# Editing a minibinder against a septum formation-related protein

The target is the septum formation-related domain-containing protein from Acidimicrobiia.

Target sequence: MKFAVVALCALLGITGCTTDRSASFGDQSVRDSSGRITSGGKVGVLRLMPGDCFILGADEIEVVDGVPCEDDHNAEVFSIFELASTDWPGSRAVAQVAEKGCVDRFRGATGHAFDPVHVAITGYAPSEQSWGDDRKVLCVVTTHDLGSVRGRVTK

Starting binder sequence: EEIEEIEEYLSEGLRKRLRLILELAKKLGTLVPEVEEDDDNYRFFFYLEADDIIIFFSLDATKRSR

Modelled complex:
């Protein structure tokens, strides 16, 4: 009964060693004291903050390359808000409410009316799996044609 | 999936964006397209389900002039 815990930890550690990229991935960027990214790195999308800039690309799913906003990017987080605490409403309903919430918040966050001819909104919303722990929606603005820009749209 | 049908309503820039969305969907294995239409516009709404998050996209496209 002594400390076979070392062997047990090795077995449990095996399950931890096989983690894939996920939205709960950490934050490998370098940030200043205000939280702004000053040196790029991999960021799990659940760790993004309002005003963060990143590159939306084919390999950018739940973990993205966060970059300083003065560098080329095609995506910026403009708002984060929380959905109402209810029973799970279903994926379609959550996605739709999240999108409408982001559209409603665009002018307040950026000072510009939402113009779908020039910009597009995307975002990250809670899944059924995360619903009990986190109901945050991350609102992201991208260029309409995914071309690169520099600078922030939020103020 | 249904991307070929949707592409005929998009400009070249929007087609590039939609193809990126499709590539993300291949890695996640799901894509649920929804289309709303009025006289002058199509509104495309997509969401992708991952383990810990839903990723959603919305696009508005003007119908081609006749």
């Amino acid at each position: 009964m002594k400390f076979a815990v070392v062997a047990l930890c090795a077995l449990l550690g095996i399950t931890g060693c096989t983690t894939d990229r996920s939205a709960s991935f950490g934050d490998q960027s370098v940030r200043d004291s205000s939280g702004r990214i000053t040196s790029g790195g991999k960021v799990g999308v659940l760790r993004l903050m309002p005003g963060d800039c990143f590159i939306l690309g084919a390999d950018e799913i739940e973990v993205v390359d966060g970059v300083p906003c003065e560098d080329d990017h095609n995506a910026e987080v403009f708002s984060i808000f929380e959905l109402a605490s209810t029973d799970w409403p279903g994926s379609r309903a959550v996605a739709q409410v999240a999108e409408k919430g982001c559209v409603d918040r665009f002018r307040g966050a950026t000072g510009h009316a939402f113009d779908p001819v020039h910009v597009a909104i995307t975002g990250y919303a809670p899944s059924e799996q995360s619903w009990g722990d986190d109901r945050k929606v991350l609102c992201v603005v991208t260029t309409h044609d995914l071309g690169s820009v520099r600078g922030r749209v939020t103020k | 999936e249904e991307i070929e049908e949707i592409e005929e309503y998009l400009s070249e820039g929007l087609r590039k964006r939609l193809r990126l969305i499709l590539e993300l969907a291949k890695k996640l294995g799901t894509l649920v397209p929804e289309v709303e239409e009025d006289d002058d516009n199509y509104r495309f709404f997509f969401y992708l389900e991952a383990d810990d998050i839903i990723i959603f996209f919305s696009l508005d496209a003007t119908k081609r002039s006749r």

Every structure and binding outcome here comes from prediction, not measurement.

## Candidate 1: L14N, E34D, F45L and D52K

The binder bearing L14N, E34D, F45L and D52K is predicted to outperform the starting design. In the loop before binder strand 3, K52 gives up a hydrogen bond to target Q129, keeps backbone bonds to S127 and S130, and adds one to E62. Removing a negative charge near that glutamate plausibly helps.

On binder strands 1 and 2, the smaller D34 and L45 keep their predecessors' partners, while N14 in helix 2 largely withdraws from target H144. No edit can be credited alone, and all four enter the baseline, the best design so far.

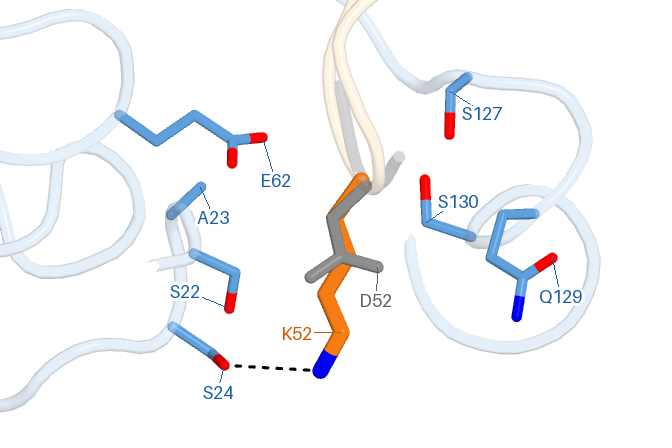
D52K near target E62, S127, Q129 and S130, with the old side chain gray, the new one orange and target residues blue. The close-ups each come from a single predicted structure, whose polar contacts are dashed; only those that persist from model to model count as bonds in the text.

## Candidate 2: S11R

Variant S11R, modelled against the target, shows a gain in affinity. Serine in this binder loop hydrogen-bonds to target H144, whereas arginine lies against the histidine, probably offering the ring more surface. Binder K16 also gains contact with target D145, and binder E36 settles against target R92 as binder D34 loses its salt bridge there. R11 joins the baseline.

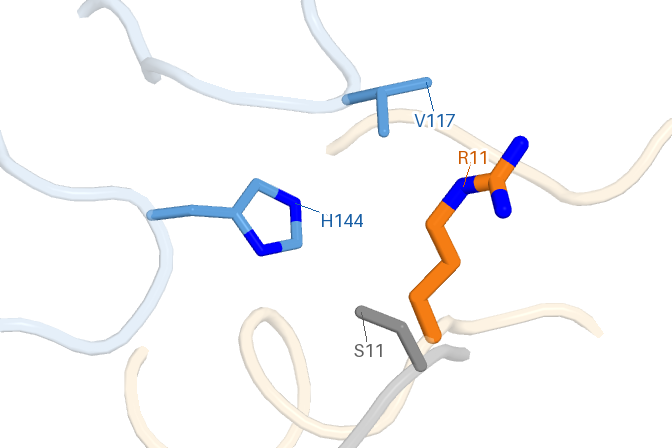
S11R beside target V117 and H144.

## Candidate 3: E23R, L28E, L45Y and E49W

Together, E23R, L28E, L45Y and E49W severely compromise predicted affinity. On binder strand 2, L45 rests against target helix residues A95, Q96 and E99, but tyrosine only grazes E99. Binder W49 forfeits the glutamate's hydrogen bond to the backbone of target E128 and finds little in return.

In binder helix 2, R23 still meets target A58, while E28 sets a charge against hydrophobic target I61. Poor fit and mismatched polarity may both contribute. The baseline stands.

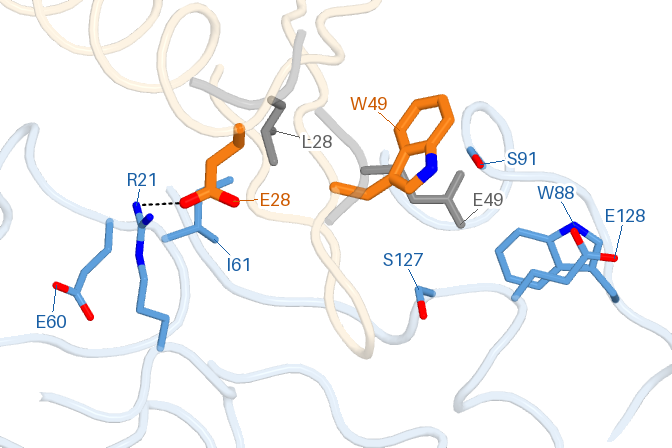
E49W and L28E with target I61, S91, S127 and E128.

## Candidate 4: I54V

The binder bearing I54V is predicted to underperform the baseline. This position lies on binder strand 3, which pairs with a target strand through backbone hydrogen bonds. Valine preserves the bond to target A125 but loses isoleucine's contacts with S91, V94 and P126. Strand pairing alone seems insufficient, since the side chain also serves to reach the neighbouring target helix. I54 stays.

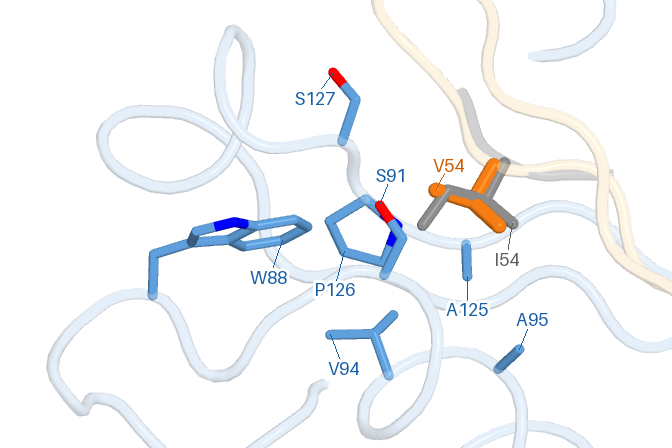
I54V among target S91, V94, A125, P126 and S127.

## Candidate 5: Y47F

Variant Y47F shows a loss in computed affinity. Either ring on binder strand 2 covers target S91, R92 and A95, so the local contacts do not explain why removing the hydroxyl matters. Elsewhere, binder L28 parts from target I61 and several polar contacts rearrange. The baseline keeps its tyrosine.

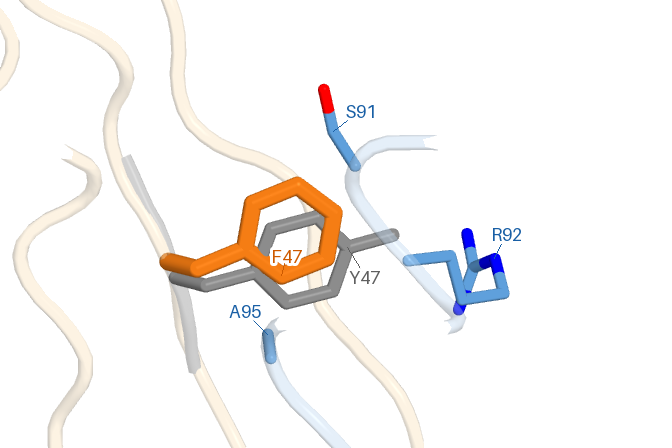
Y47F against target S91, R92 and A95.

## Candidate 6: L24Q and Y47F

Pairing L24Q with Y47F sharply reduces predicted affinity. F47 again retains the tyrosine's partners. In binder helix 2, L24 lies against target A58 and I61, while glutamine keeps I61 and hydrogen-bonds to the A58 backbone. Because the loss exceeds that of Y47F alone, L24Q probably adds its own cost: a new hydrogen bond may not repay stripping water from an amide at a nonpolar patch. Neither edit is kept.

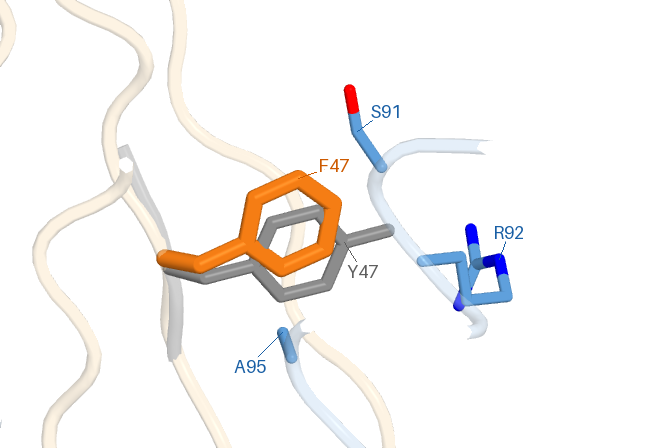
The Y47F edit of this pair, with target S91, R92 and A95.

## Candidate 7: K27I, I54F, I55D and D60W

The binder bearing K27I, I54F, I55D and D60W is predicted to fall far below the baseline. It cannot be placed reliably on the target, so its contacts are unknown. In the baseline, binder K27 in helix 2 meets target A58 and D59. On strand 3, I54 fits between target V94 and A125, I55 meets target Y124, and D60 hydrogen-bonds to target H144. Added bulk and a charge in mid-strand could disrupt the pairing. All four edits are dropped.

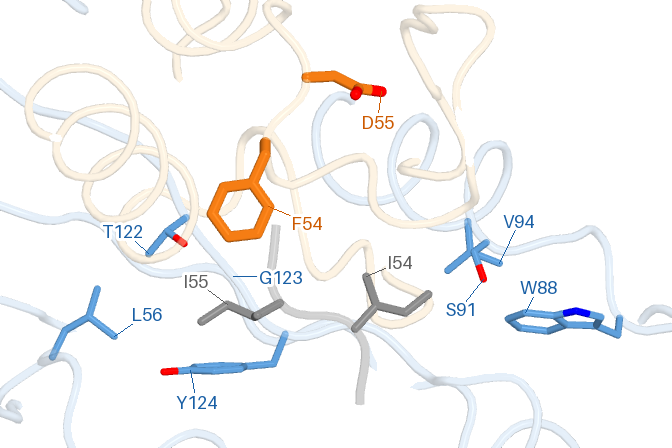
I54F and I55D laid onto the baseline's pose, near target S91, V94, G123 and Y124.

## Candidate 8: R17I, L20V, D39E and I53P

The variant with R17I, L20V, D39E and I53P shows a large loss in modelled affinity. In binder helix 2, the shorter I17 and V20 lose target A120 and L56, respectively. On strand 3, P53 keeps target Y124 but relinquishes V45, L46 and E62, and proline generally suits a strand poorly. Binder loop position 39 makes no lasting contact in either form. Thinner packing at several sites is a likely cause, and the baseline is unchanged.

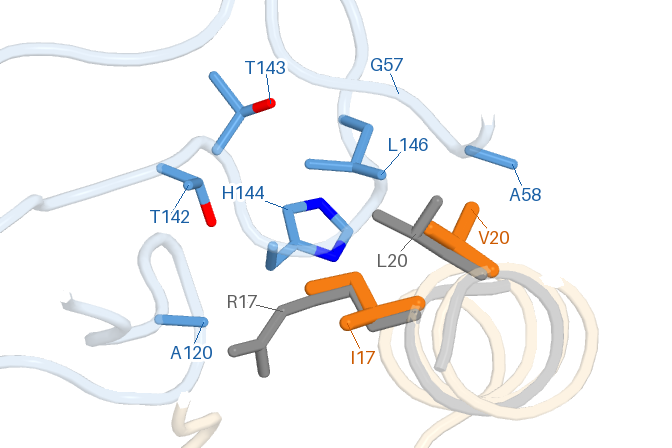
R17I and L20V near target G57, A58, A120, H144 and L146.

## Candidate 9: K52D and S58V

The K52D and S58V edits compromise predicted affinity. Restoring aspartate to the binder loop brings hydrogen bonds to target S22 and Q129, but loses backbone bonding to S127 and puts a negative charge near E62. On binder strand 3, V58 still pairs with target I121, yet lacks the hydroxyl that bonds to E99. Either change could account for the loss, and neither is kept.

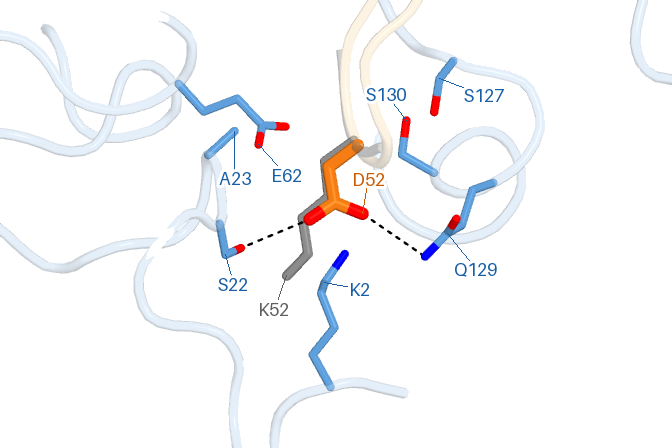
K52D among target S22, E62, S127, Q129 and S130.

## Candidate 10: F56R

The binder bearing F56R is predicted to underperform the baseline by a wide margin. From the middle of binder strand 3, F56 nestles between a target helix (A98, E99, C102) and sheet (T122 to A125, V137). Arginine forms a salt bridge with target E99 but loses this packing, along with the backbone bonds to T122 and G123. A charge pair at the rim apparently cannot replace a ring in a largely nonpolar pocket. F56 stays.

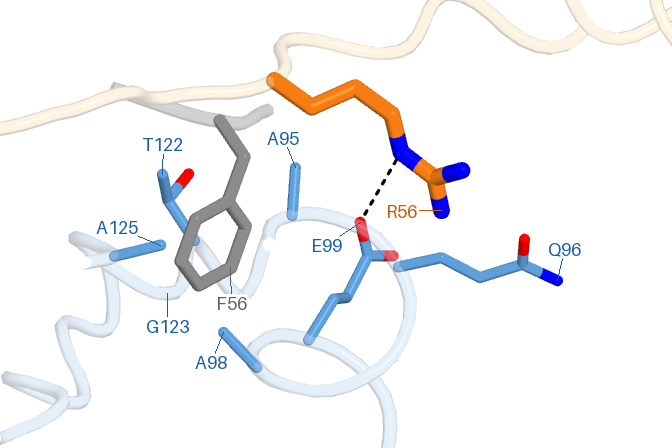
F56R with target A98, E99, T122, G123 and A125.

## Candidate 11: L28F

Variant L28F, set against the target, gives a predicted loss in affinity. Both side chains reach target I61 from binder helix 2, so the larger ring gains no partner. Binder R11 and E36 lose packing against target H144 and R92, but that also happens with unrelated edits. The contacts offer no clear cause, and the baseline retains leucine.

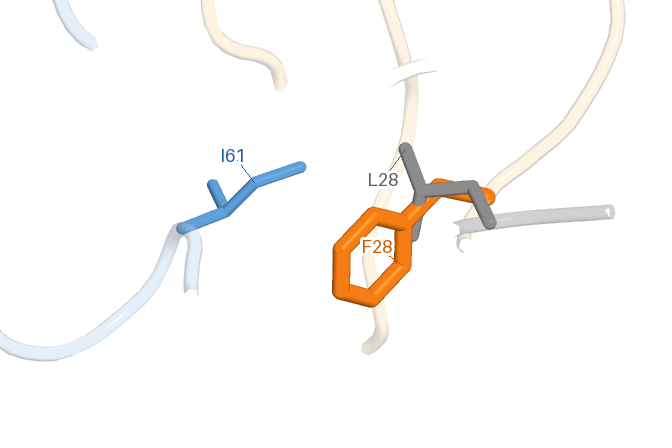
L28F beside target I61.

## Candidate 12: K52N, I53N, I54M and F56L

Combining K52N, I53N, I54M and F56L greatly weakens predicted binding. Along binder strand 3 and its preceding loop, N52 loses backbone bonds to target S127 and S130, and polar N53 leaves target V45 and L46. Binder M54 keeps much of the isoleucine's packing, but L56 touches only target A95 and G123. Backbone pairing with target G123 and A125 survives, which suggests that lost side-chain packing and loop bonds drive the decline. The edits are discarded.

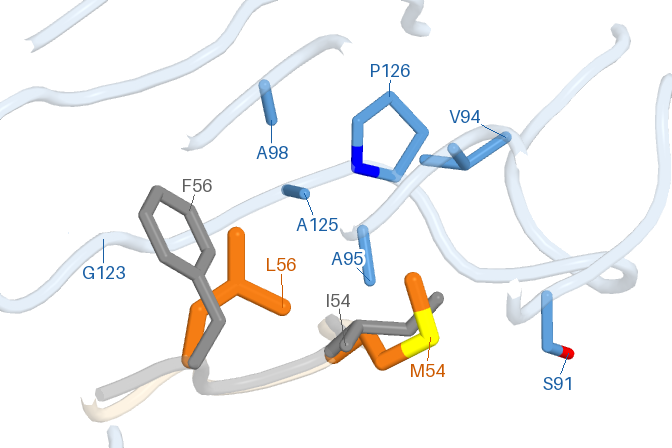
F56L and I54M among target S91, V94, A95, A98, G123 and A125.

## Candidate 13: R17E

The binder bearing R17E is expected to bind less well than the baseline. Arginine extends from binder helix 2 across target A120, H144 and L146. Glutamate holds only H144, now with a hydrogen bond, and brings its negative charge close to target D145. Shorter reach and repulsion probably outweigh the new bond, so R17 remains.

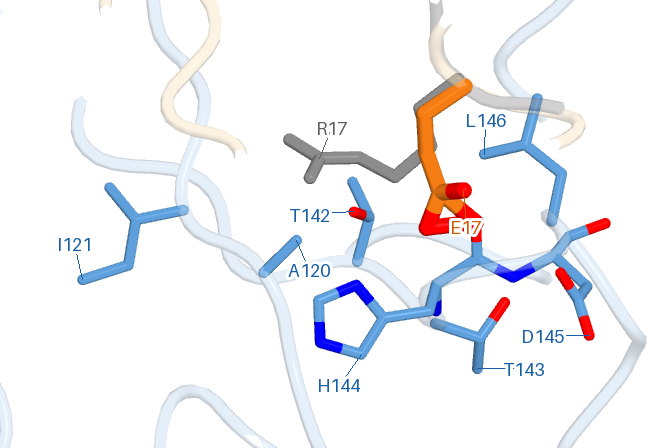
R17E near target A120, H144, D145 and L146.

## Candidate 14: I55L

Variant I55L shows a drop in computed affinity. Leucine on binder strand 3 keeps target Y124 and even adds I61, while binder K52 loses its backbone bond to target E62. Isoleucine branches at the beta carbon and favors an extended backbone, so it may support the pairing better, although the contacts do not establish this. I55 is retained.

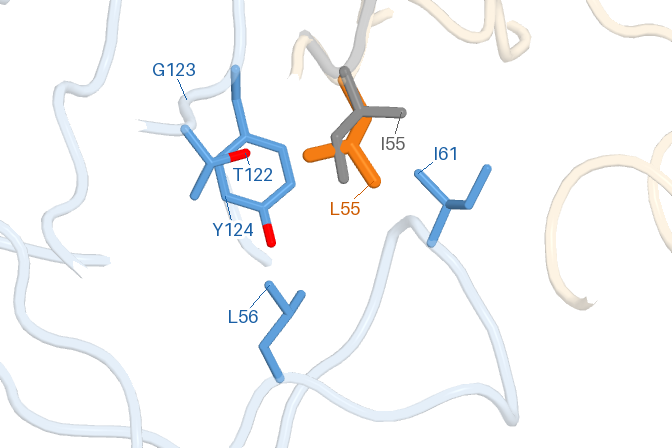
I55L with target L56, I61 and Y124.

## Candidate 15: K27F, E36D, D51N and F57I

The K27F, E36D, D51N and F57I edits strongly compromise modelled affinity. In binder helix 2, F27 moves from target A58 and D59 to I61. The shorter D36 on strand 1 loses the salt bridge to target R92, and I57 on strand 3 only brushes target T122, where the ring rests in the baseline. Binder loop residue N51 removes a like charge near target E62, but any benefit appears overwhelmed. None is carried forward.

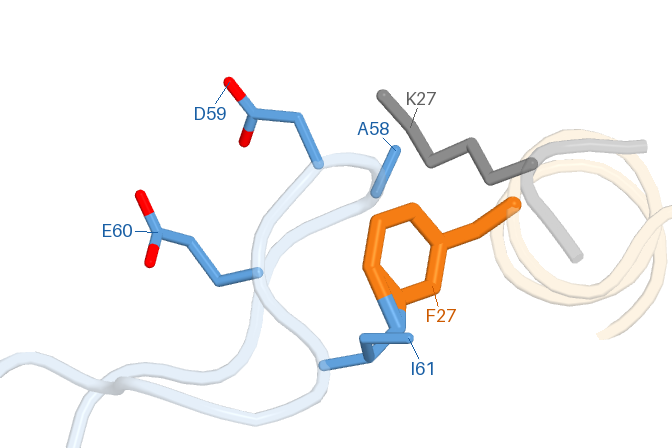
K27F near target A58, D59 and I61, with the old binder laid onto the new pose.

## Candidate 16: R11Q, L24V, I54M and I55V

The binder bearing R11Q, L24V, I54M and I55V is predicted to perform far worse than the baseline. Binder Q11 scarcely reaches target H144, and V24 loses target A58. On strand 3, M54 trades target P126 and S127 for A95, while V55 keeps target Y124 and adds I61. The salt bridge from binder E36 to target R92 also disappears. Several modest losses may be adding up, and the baseline holds.

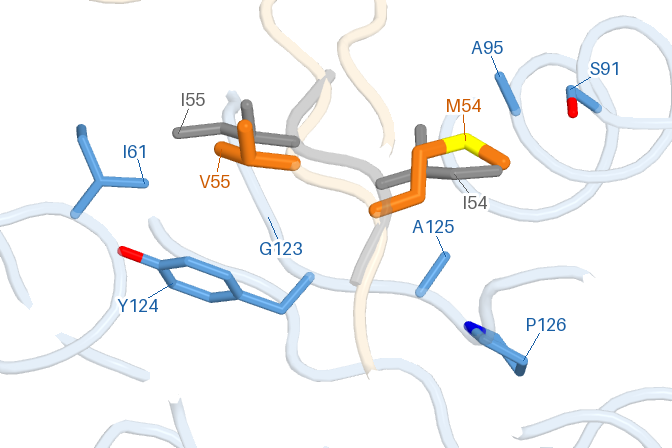
I54M and I55V among target I61, S91, A95, Y124 and P126.

## Candidate 17: N14A

Variant N14A registers a loss in predicted affinity. Both asparagine and alanine in binder helix 2 make only glancing contact with target H144, though nearby binder R11 loses its hold on that histidine. The direct contacts leave the result unexplained. N14 stays.

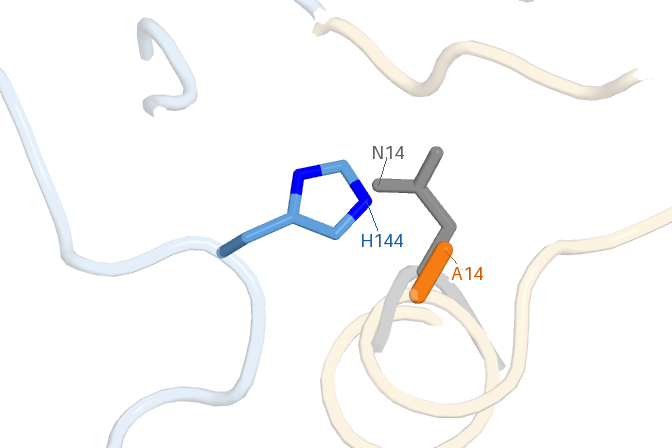
N14A beside target H144.

## Candidate 18: Y47W and E49R

The Y47W and E49R edits boost predicted affinity. On binder strand 2, tryptophan preserves contact with target S91, R92 and A95 and adds a hydrogen bond to S91. Binder R49 also lies against that serine, leaving the glutamate's partners, target S127 and E128. A broad ring with a hydrogen-bond donor plausibly suits this partly polar end of the target helix, but neither edit is tested alone. Both are carried forward.

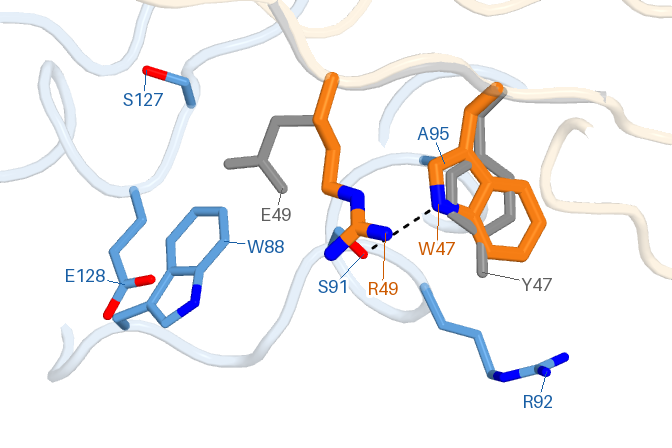
Y47W and E49R with target S91, R92, A95, S127 and E128.

## The design with S11R, L14N, E34D, F45L, Y47W, E49R and D52K

Candidate 18 is the best design overall. It is predicted to bind far better than the starting binder, and its interface is modelled with confidence.

Final binder sequence: EEIEEIEEYLREGNRKRLRLILELAKKLGTLVPDVEEDDDNYRFLFWLRADKIIIFFSLDATKRSR

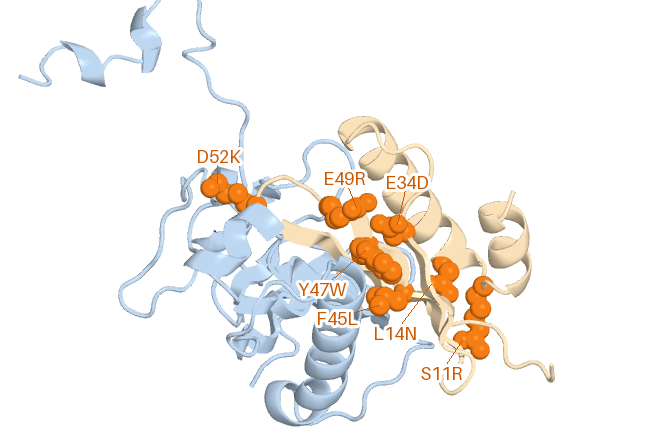
The whole final complex, with the target pale blue, the binder pale orange and side chains that differ from the start as orange spheres.

## What the target wants from a binder

The predictions favor a binder strand that pairs with target I121, G123 and A125 and carries closely fitting hydrophobic side chains. Binder F56 fills the pocket between target helix and sheet, flanked by isoleucines at 53, 54 and 55. Even conservative edits at 54 and 55 lower predicted affinity. At the strand's ends, the favored designs place lysine 52 near target E62 and serine 58 against target E99.

Along the target helix, they favor binder L45, the W47 and R49 pair at target S91, and salt bridges from binder E36 and R43 to target R92 and E99. On the other flank, binder leucines 20, 24 and 28 cover the target loop from L56 to I61, while binder N14 and R17 meet target H144. Binder R11 helps when introduced, though its contact with that histidine is absent from the final model.

The predictions disfavor acidic side chains near target D145 and possibly E62, polar groups on the nonpolar patches, and shorter side chains where packing depends on reach. In these models, a new hydrogen bond or salt bridge seldom makes up for lost hydrophobic fit.